# Fitting a minibinder to a bacterial cytotoxin

The surface this binder covers runs from a loop near the target's N-terminus, along a strand and across two helices, mixing nonpolar side chains with lysines and arginines. The target is a cytotoxin, or possibly one domain of it, from unclassified Candidatus Aminicenantes. Every structure and binding outcome here is computed by a structure prediction model, not measured.

Target sequence: MRSKEPLKLTLTERFKKSALELGPEERAKLKKQIGLLAADPRHPSLRVKKIKGTGSIFEARVDRDIRFTFEFGGRYEIILRVVGPHDPTLKKP

Starting binder, 65 residues: EEEEEEEEEEEKRGKKNRKKLRKKYEKKGLPKKVDKLEKFLKNTKIFLLSEEDAIFLFKLFFGNQ

Modelled complex:
Amino acid sequence: MRSKEPLKLTLTERFKKSALELGPEERAKLKKQIGLLAADPRHPSLRVKKIKGTGSIFEARVDRDIRFTFEFGGRYEIILRVVGPHDPTLKKP
Amino acid sequence: EEEEEEEEEEEKRGKKNRKKLRKKYEKKGLPKKVDKLEKFLKNTKIFLLSEEDAIFLFKLFFGNQ
Repeated sequence: MRSKEPLKLTLTERFKKSALELGPEERAKLKKQIGLLAADPRHPSLRVKKIKGTGSIFEARVDRDIRFTFEFGGRYEIILRVVGPHDPTLKKP
Repeated sequence: EEEEEEEEEEEKRGKKNRKKLRKKYEKKGLPKKVDKLEKFLKNTKIFLLSEEDAIFLFKLFFGNQ
């Protein structure tokens, strides 16, 4: 990471509110996955996919039930949008 | 650039929030949490996080104790 250009991570208010609804185990997994995203957005554990029907929104995996969404704010910025259970999160990403 | 002025103001706000949280943990007698806070904030330089977002993530991940 220090030998590469740093990524800017921005949290929306929607992401912050949704993250507070997670339990402790889910928060620990989210912490791990955010770290992986910073190091390598293509890491297989993240299972990053563009959400069909959106021009710029991606999903990533926290665990079997929990997803978060993000978009790129440019070449070196990731904007976290929301985290939560699979269906509601992907229905309104 | 105008971006430098905004970054300075955001940094000032974050430093104020950090001092408040540190004092809170010191008043509660939680020295291990003060150490965790300082280590976490030092490590956020891997991401370019605002101080406010860094404090939010610390509280989210290391919890209310």

Each trial makes one or more replacements in the parent sequence, the best binder so far, and is compared with it. Residues belong to the binder unless marked as the target's.

## The loop and the third helix

Trial 1. What does Leu48Glu/Leu57Phe/Leu60Asp do? Leu48, in the loop before the third helix, makes backbone hydrogen bonds with target Leu7 and Leu9 and rests on target Lys8. In that helix, Leu57 touches target Leu11, and Leu60 meets target Ala19, Leu20 and Arg27.

Prediction: A loss, with no reliable binding pose. Putting a charge against the nonpolar target Ala19 and Leu20 may be costly, though any of the replacements could be responsible.

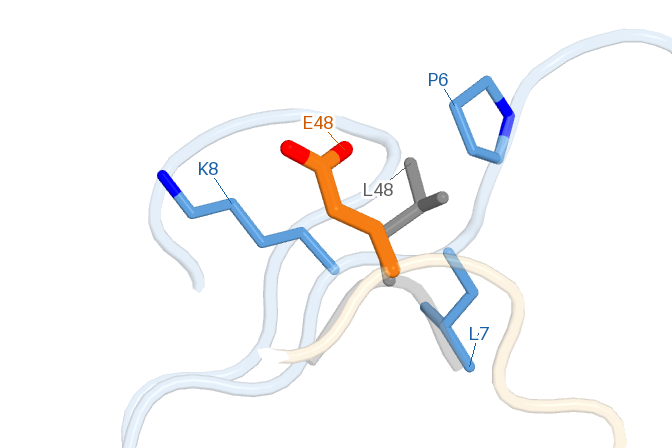
Leu48Glu beside target Pro6, Leu7 and Lys8, with the old side chain gray, the new one orange and target residues blue. The close-ups each come from a single predicted structure, whose polar contacts are dashed; the text goes by what most predictions agree on, which may be fewer bonds.

Trial 2. How does Leu48Gln/Phe56Lys/Leu60Asp fare? Alongside the same two leucines, it changes Phe56, which lies against target Leu11, Lys16, Ala19 and Leu20.

Prediction: Binding shows a predicted loss, and the model cannot place the binder with confidence. Two charged side chains replace nonpolar ones at a largely oily patch, a plausible cause.

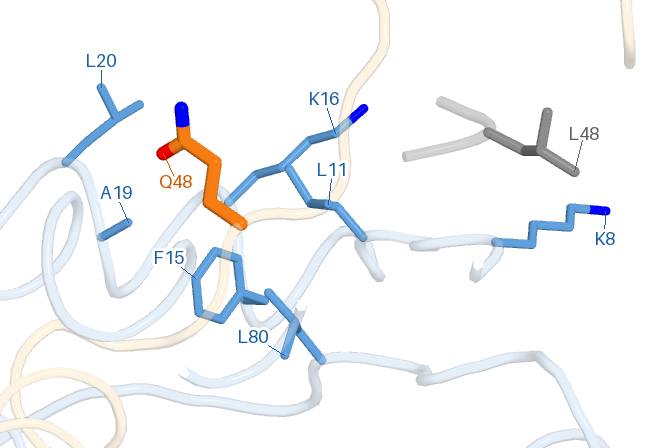
Leu48Gln overlaid on the parent's pose, with target Lys8, Leu11, Lys16 and Leu20.

Trial 3. What follows from Phe47Glu/Phe61Leu? Phe47 sits in the loop against target Leu7, Leu9 and Ala38, while Phe61, in the third helix, contacts target Arg27, Leu30 and Lys31.

Prediction: The pair brings a loss and leaves the pose uncertain. Glutamate probably suits the nonpolar surroundings of position 47 poorly, but its effect is not isolated.

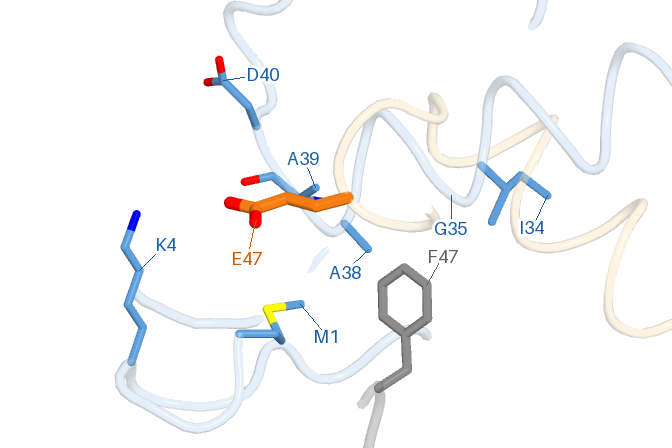
Phe47Glu overlaid on the parent's pose, near target Ile34, Gly35 and Ala38.

Trial 4. What about Phe61His alone, exchanging the ring that lies on target Arg27, Leu30 and Lys31?

Prediction: This is a loss, with no dependable pose. Histidine is aromatic but polar, so the site may want an oily partner for target Leu30 and the carbon stems of the basic side chains.

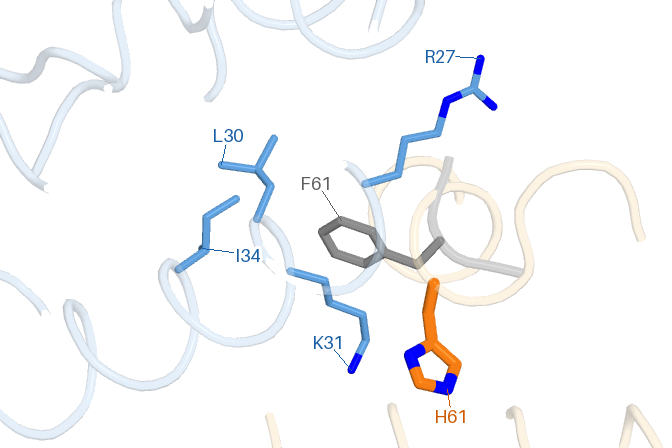
Phe61His with target Arg27, Leu30, Lys31 and Ile34.

Trial 5. What happens with Leu48Pro, where the backbone pairs with target Leu7 and Leu9?

Prediction: Binding is essentially unchanged, and the parent sequence stays. Proline, which has no backbone NH to donate, only grazes target Leu9. The contacts do not explain why giving up the pairing costs so little.

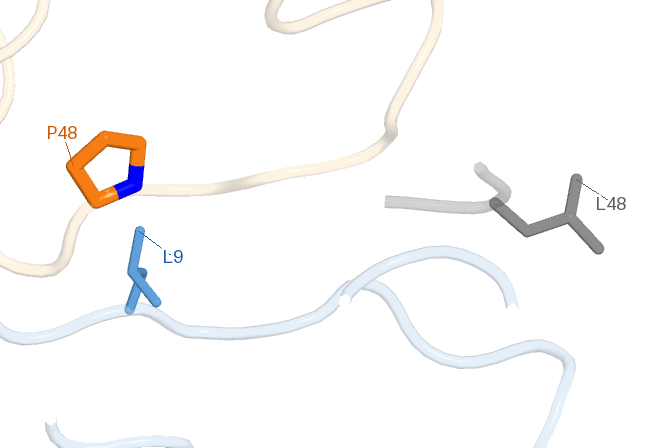
Leu48Pro near target Leu9, with the parent overlaid on the new pose.

Trial 6. How does the third helix respond to Asp53Glu/Leu57Asp/Phe61Leu? Asp53 touches target Leu11, hydrogen-bonds to its backbone and forms a salt bridge with target Lys16. Leu57 also touches target Leu11, and Phe61 lies by target Leu30.

Prediction: A loss results, without a trustworthy pose. The longer acid may misplace the hydrogen bond, or Asp57 may bury a charge; the trial cannot separate these.

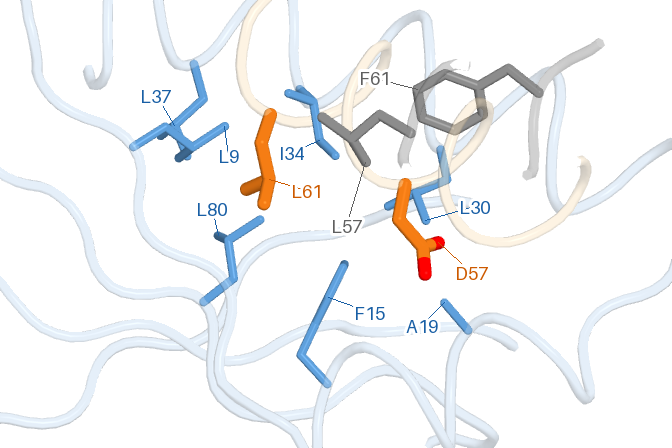
Phe61Leu and Leu57Asp overlaid on the parent's pose, with target Leu9, Phe15, Leu30 and Ile34.

## The first two helices and their neighbors

Trial 7. What comes of Glu7Ile/Lys36Glu/Phe61Leu? Glu7 in the first helix and Lys36 in the second have no steady target contact, whereas Phe61 rests on target Arg27, Leu30 and Lys31.

Prediction: A gain, and all three replacements enter the parent sequence. Ile7 brushes target Glu5, Glu36 makes no steady contact, and Leu61 keeps only target Lys31. Removing an acid near target Glu5 might help, as might a more negative binder facing a basic surface, but no replacement can be credited alone.

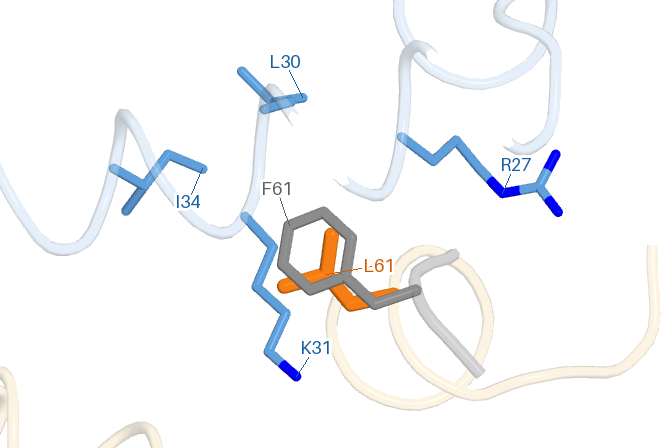
Phe61Leu with target Arg27, Leu30, Lys31 and Ile34.

Trial 8. What is the effect of Thr44Ala, at a second-helix position that sits against target Gly35?

Prediction: The model gives a loss, although Ala44 still touches target Gly35 and Glu3 acquires a salt bridge with target Arg75. Glycine has no side chain, so the larger threonine may fill the space above it better.

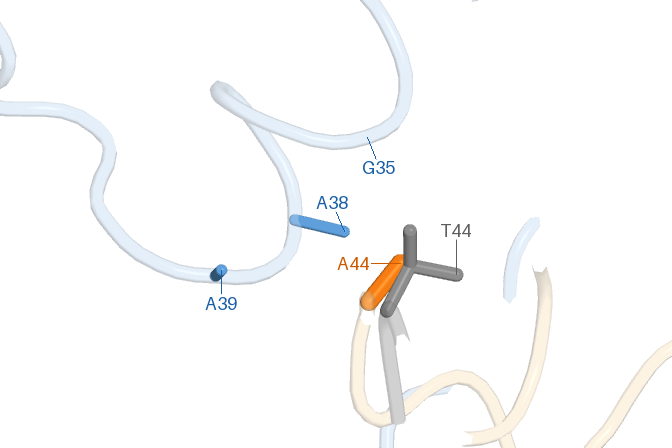
Thr44Ala with target Gly35, Ala38 and Ala39.

Trial 9. And Thr44Ala/Lys45Arg/Lys59Arg? Thr44 lies on target Gly35, Lys45 in the loop scarcely reaches target Leu7, and Lys59 in the third helix has no steady partner.

Prediction: The three together give a loss. Arg45 touches target Ser3, hydrogen-bonds to its backbone and pairs backbones with target Leu7, while Arg59 stays free. Ala44 remains on target Gly35, and the added bonds apparently fail to offset its cost.

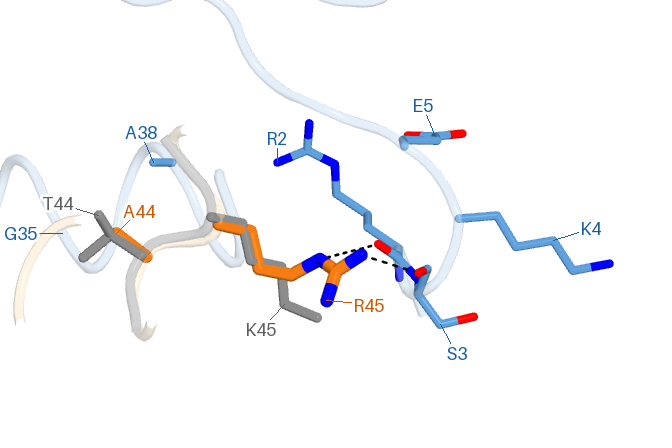
Lys45Arg and Thr44Ala with target Ser3, Lys4, Gly35 and Ala38.

## The strand edge and its surroundings

Trial 10. What does Leu48Arg/Ala54Leu bring? Leu48 rests on target Lys8 and pairs backbones with target Leu7 and Leu9; Ala54, in the third helix, has no steady target contact.

Prediction: It brings a gain, and both replacements are kept. Arg48 retains the pairing, lies along target Pro6, Leu7 and Lys8, and hydrogen-bonds to the backbones of target Pro6 and Tyr76. Glu10 gains a salt bridge with target Lys8 and Glu11 meets target Pro6, while Leu57 leaves target Leu11. Arginine's reach and hydrogen-bond donors offer a likely reason, though Leu54, still without a target contact, could help by stabilizing its helix.

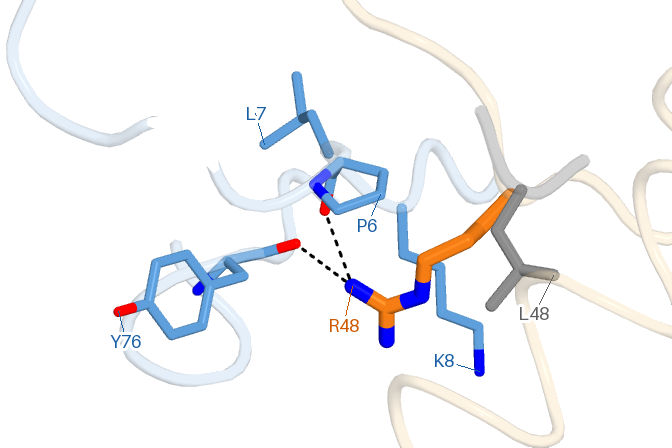
Leu48Arg with target Pro6, Leu7, Lys8 and Tyr76.

Trial 11. How does Ile7Met/Leu61Val compare? Ile7 lightly touches target Glu5 and Tyr76, and Leu61 lies on target Lys31.

Prediction: The loss is large, and the binder shifts. Met7 settles on target Pro6 and Tyr76, and Val61 still touches target Lys31, but Phe62 loses that lysine. Short, branched valine may seat the helix poorly, or methionine may pull the binder out of position.

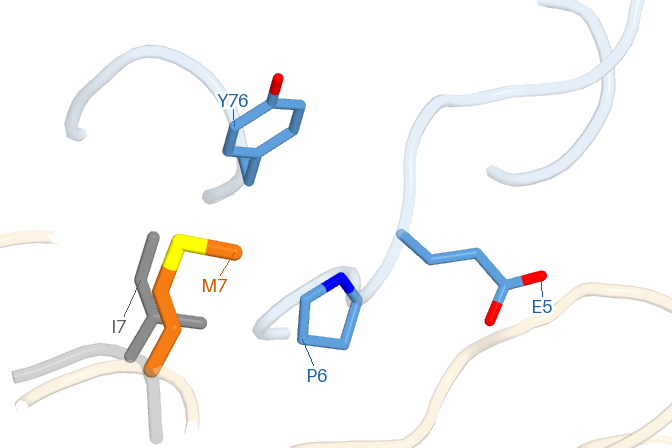
Ile7Met with target Glu5, Pro6 and Tyr76.

Trial 12. What happens with Asp53Trp, replacing the acid that hydrogen-bonds to target Leu11 and forms a salt bridge with target Lys16?

Prediction: A large loss follows, with no convincing pose. Tryptophan can neither accept the hydrogen bond as aspartate does nor balance the lysine's charge, and its bulk may crowd the site.

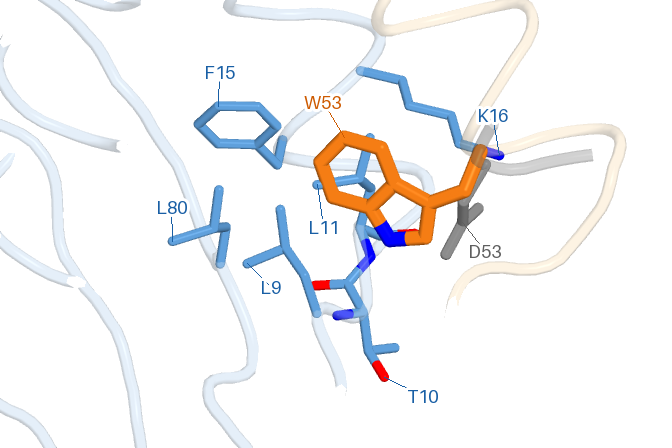
Asp53Trp overlaid on the parent's pose, with target Thr10, Leu11, Phe15 and Lys16.

Trial 13. Does anything change with Gly63Val, at the end of the third helix, where glycine has no steady target contact?

Prediction: There is a gain, and Val63 joins the parent sequence. It has no steady contact either, yet Leu57 now meets target Leu11, Leu60 target Leu20, and Leu61 target Arg27, while Phe56 leaves target Ala19. Replacing flexible glycine may steady the helix that carries these residues.

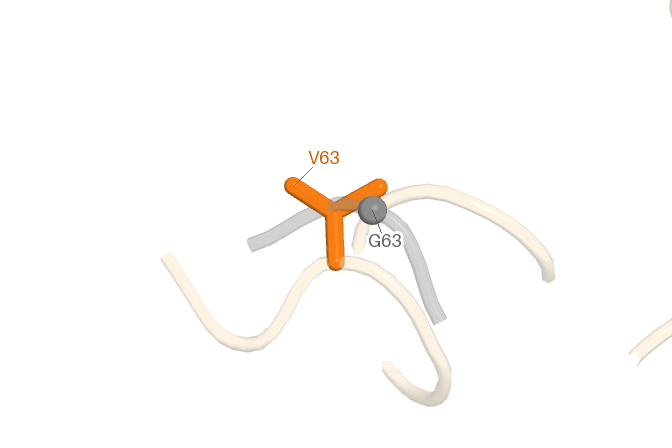
Gly63Val, with no target residue near enough to draw.

## The second helix and the patch around target Leu11

Trial 14. What about Glu36Leu, at a second-helix position with no steady target contact?

Prediction: Binding suffers a large predicted loss, and the pose becomes unreliable. Direct contacts do not explain it. Both lysine and glutamate support a pose here, so the binder's own fold may favor a charged, water-facing residue.

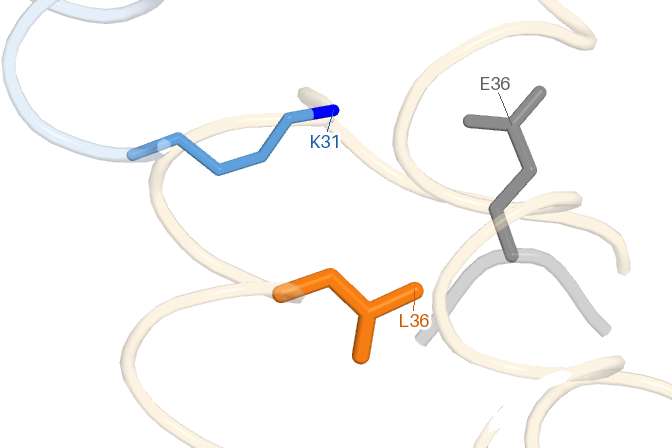
Glu36Leu overlaid on the parent's pose, with target Lys31.

Trial 15. How does Asp53Ile fare, given that aspartate touches target Leu11 as well as bonding to its backbone and to target Lys16?

Prediction: It produces a large loss and no well-defined pose. Isoleucine could offer nonpolar contact but neither polar bond. With tryptophan's result, this suggests that the polar bonds are what count here.

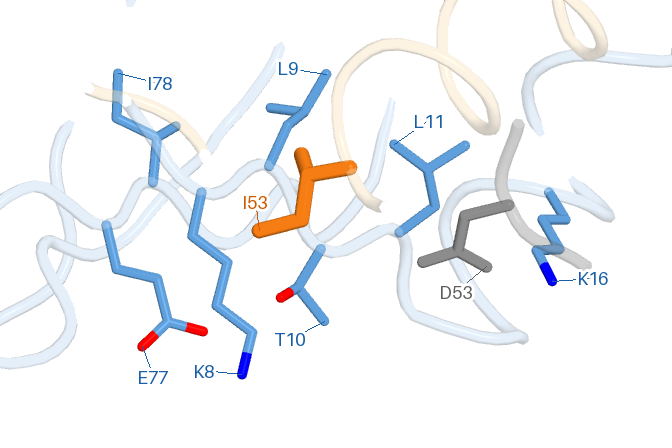
Asp53Ile overlaid on the parent's pose, with target Leu9, Thr10, Leu11 and Lys16.

Trial 16. What results from Glu10Asp/Phe40Arg/Asp53Asn? Glu10 in the first helix forms a salt bridge with target Lys8, Phe40 in the second covers target Lys31 and Gly35, and Asp53 links target Leu11 and Lys16.

Prediction: The outcome is a large loss, with the binder's placement uncertain. Shortening one acid, neutralizing another and putting a positive charge by target Lys31 could each contribute.

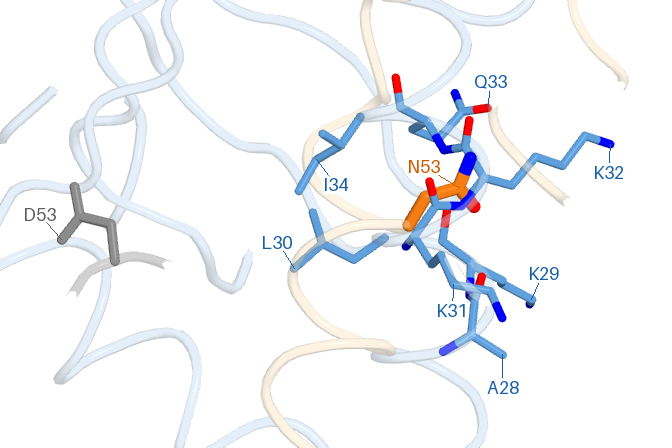
Asp53Asn overlaid on the parent's pose, with target residues Ala28 through Ile34.

Trial 17. What does Leu49Met do in the loop, where leucine rests on target Leu9?

Prediction: This one is a gain and is carried forward. Met49 touches both target Leu9 and Leu11, and Thr44 picks up target Ala38. Leu57 leaves target Leu11, and Glu10 no longer lies against target Lys8. The longer, flexible side chain probably spans the two leucines better.

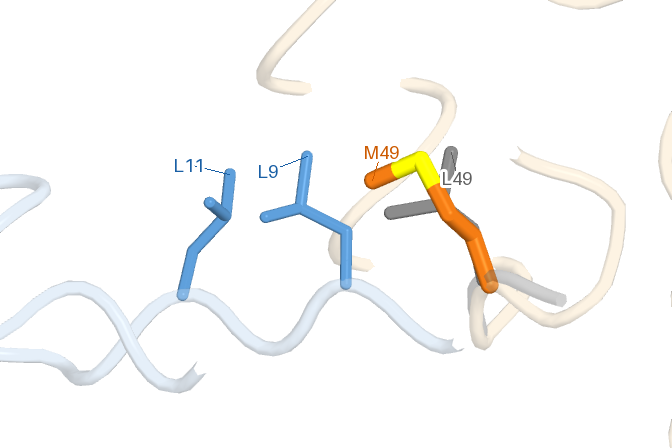
Leu49Met with target Leu9 and Leu11.

Trial 18. What follows from Phe40Trp/Thr44Ala/Phe47Glu? Phe40 covers target Lys31, Ile34 and Gly35, and Thr44 meets target Gly35 and Ala38. Phe47 lies on target Pro6 and pairs backbones with target Leu7.

Prediction: A large loss. Trp40 moves to target Lys16, while Ala44 and Glu47 have no steady contacts. Ile7 also loses target Pro6, and Met49 loses target Leu11. The interface seems to have come out of register, with the blame impossible to divide.

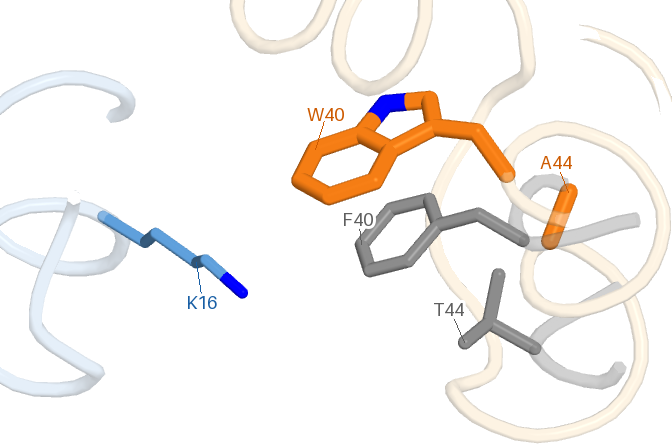
Phe40Trp and Thr44Ala with target Lys16, the parent overlaid on the new pose.

## The whole interface

The best design comes from trial 17 and carries Glu7Ile/Lys36Glu/Leu48Arg/Leu49Met/Ala54Leu/Phe61Leu/Gly63Val. It shows a large predicted gain over the start, with a confidently modelled interface.

Final sequence: EEEEEEIEEEEKRGKKNRKKLRKKYEKKGLPKKVDELEKFLKNTKIFRMSEEDLIFLFKLLFVNQ

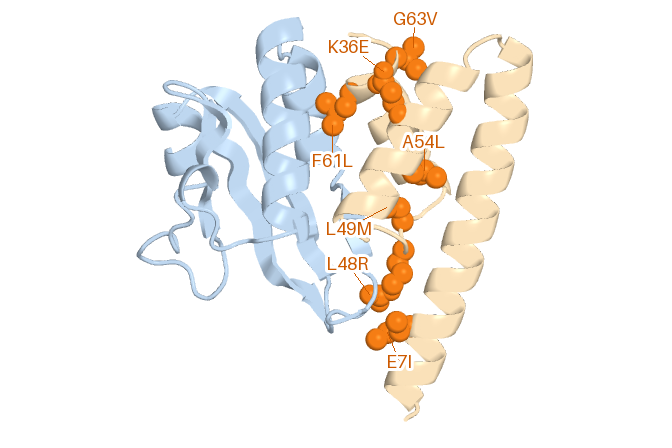
The final complex, with the target pale blue, the binder pale orange and side chains that differ from the start as orange spheres.

The predictions favor a loop that pairs its backbone with the target around Leu7. Within it, they favor nonpolar Phe47, long Arg48 bonding to backbone oxygens, and flexible Met49 across target Leu9 and Leu11. They also favor aspartate at 53, bonded to target Leu11 and Lys16; every variant replacing it shows a predicted loss.

Along the target's helices, the modelled interface rests on nonpolar Phe40, Phe56, Leu60, Leu61 and Phe62, with Thr44 over target Gly35. The predictions argue against alanine at 44, histidine at 61 and bulky nonpolar residues at 53. Charges at 40, 47, 56, 57 and 60 also look unfavorable, though they appear only alongside other replacements. Away from direct contact, the predictions favor valine over glycine at 63 and glutamate over leucine at 36.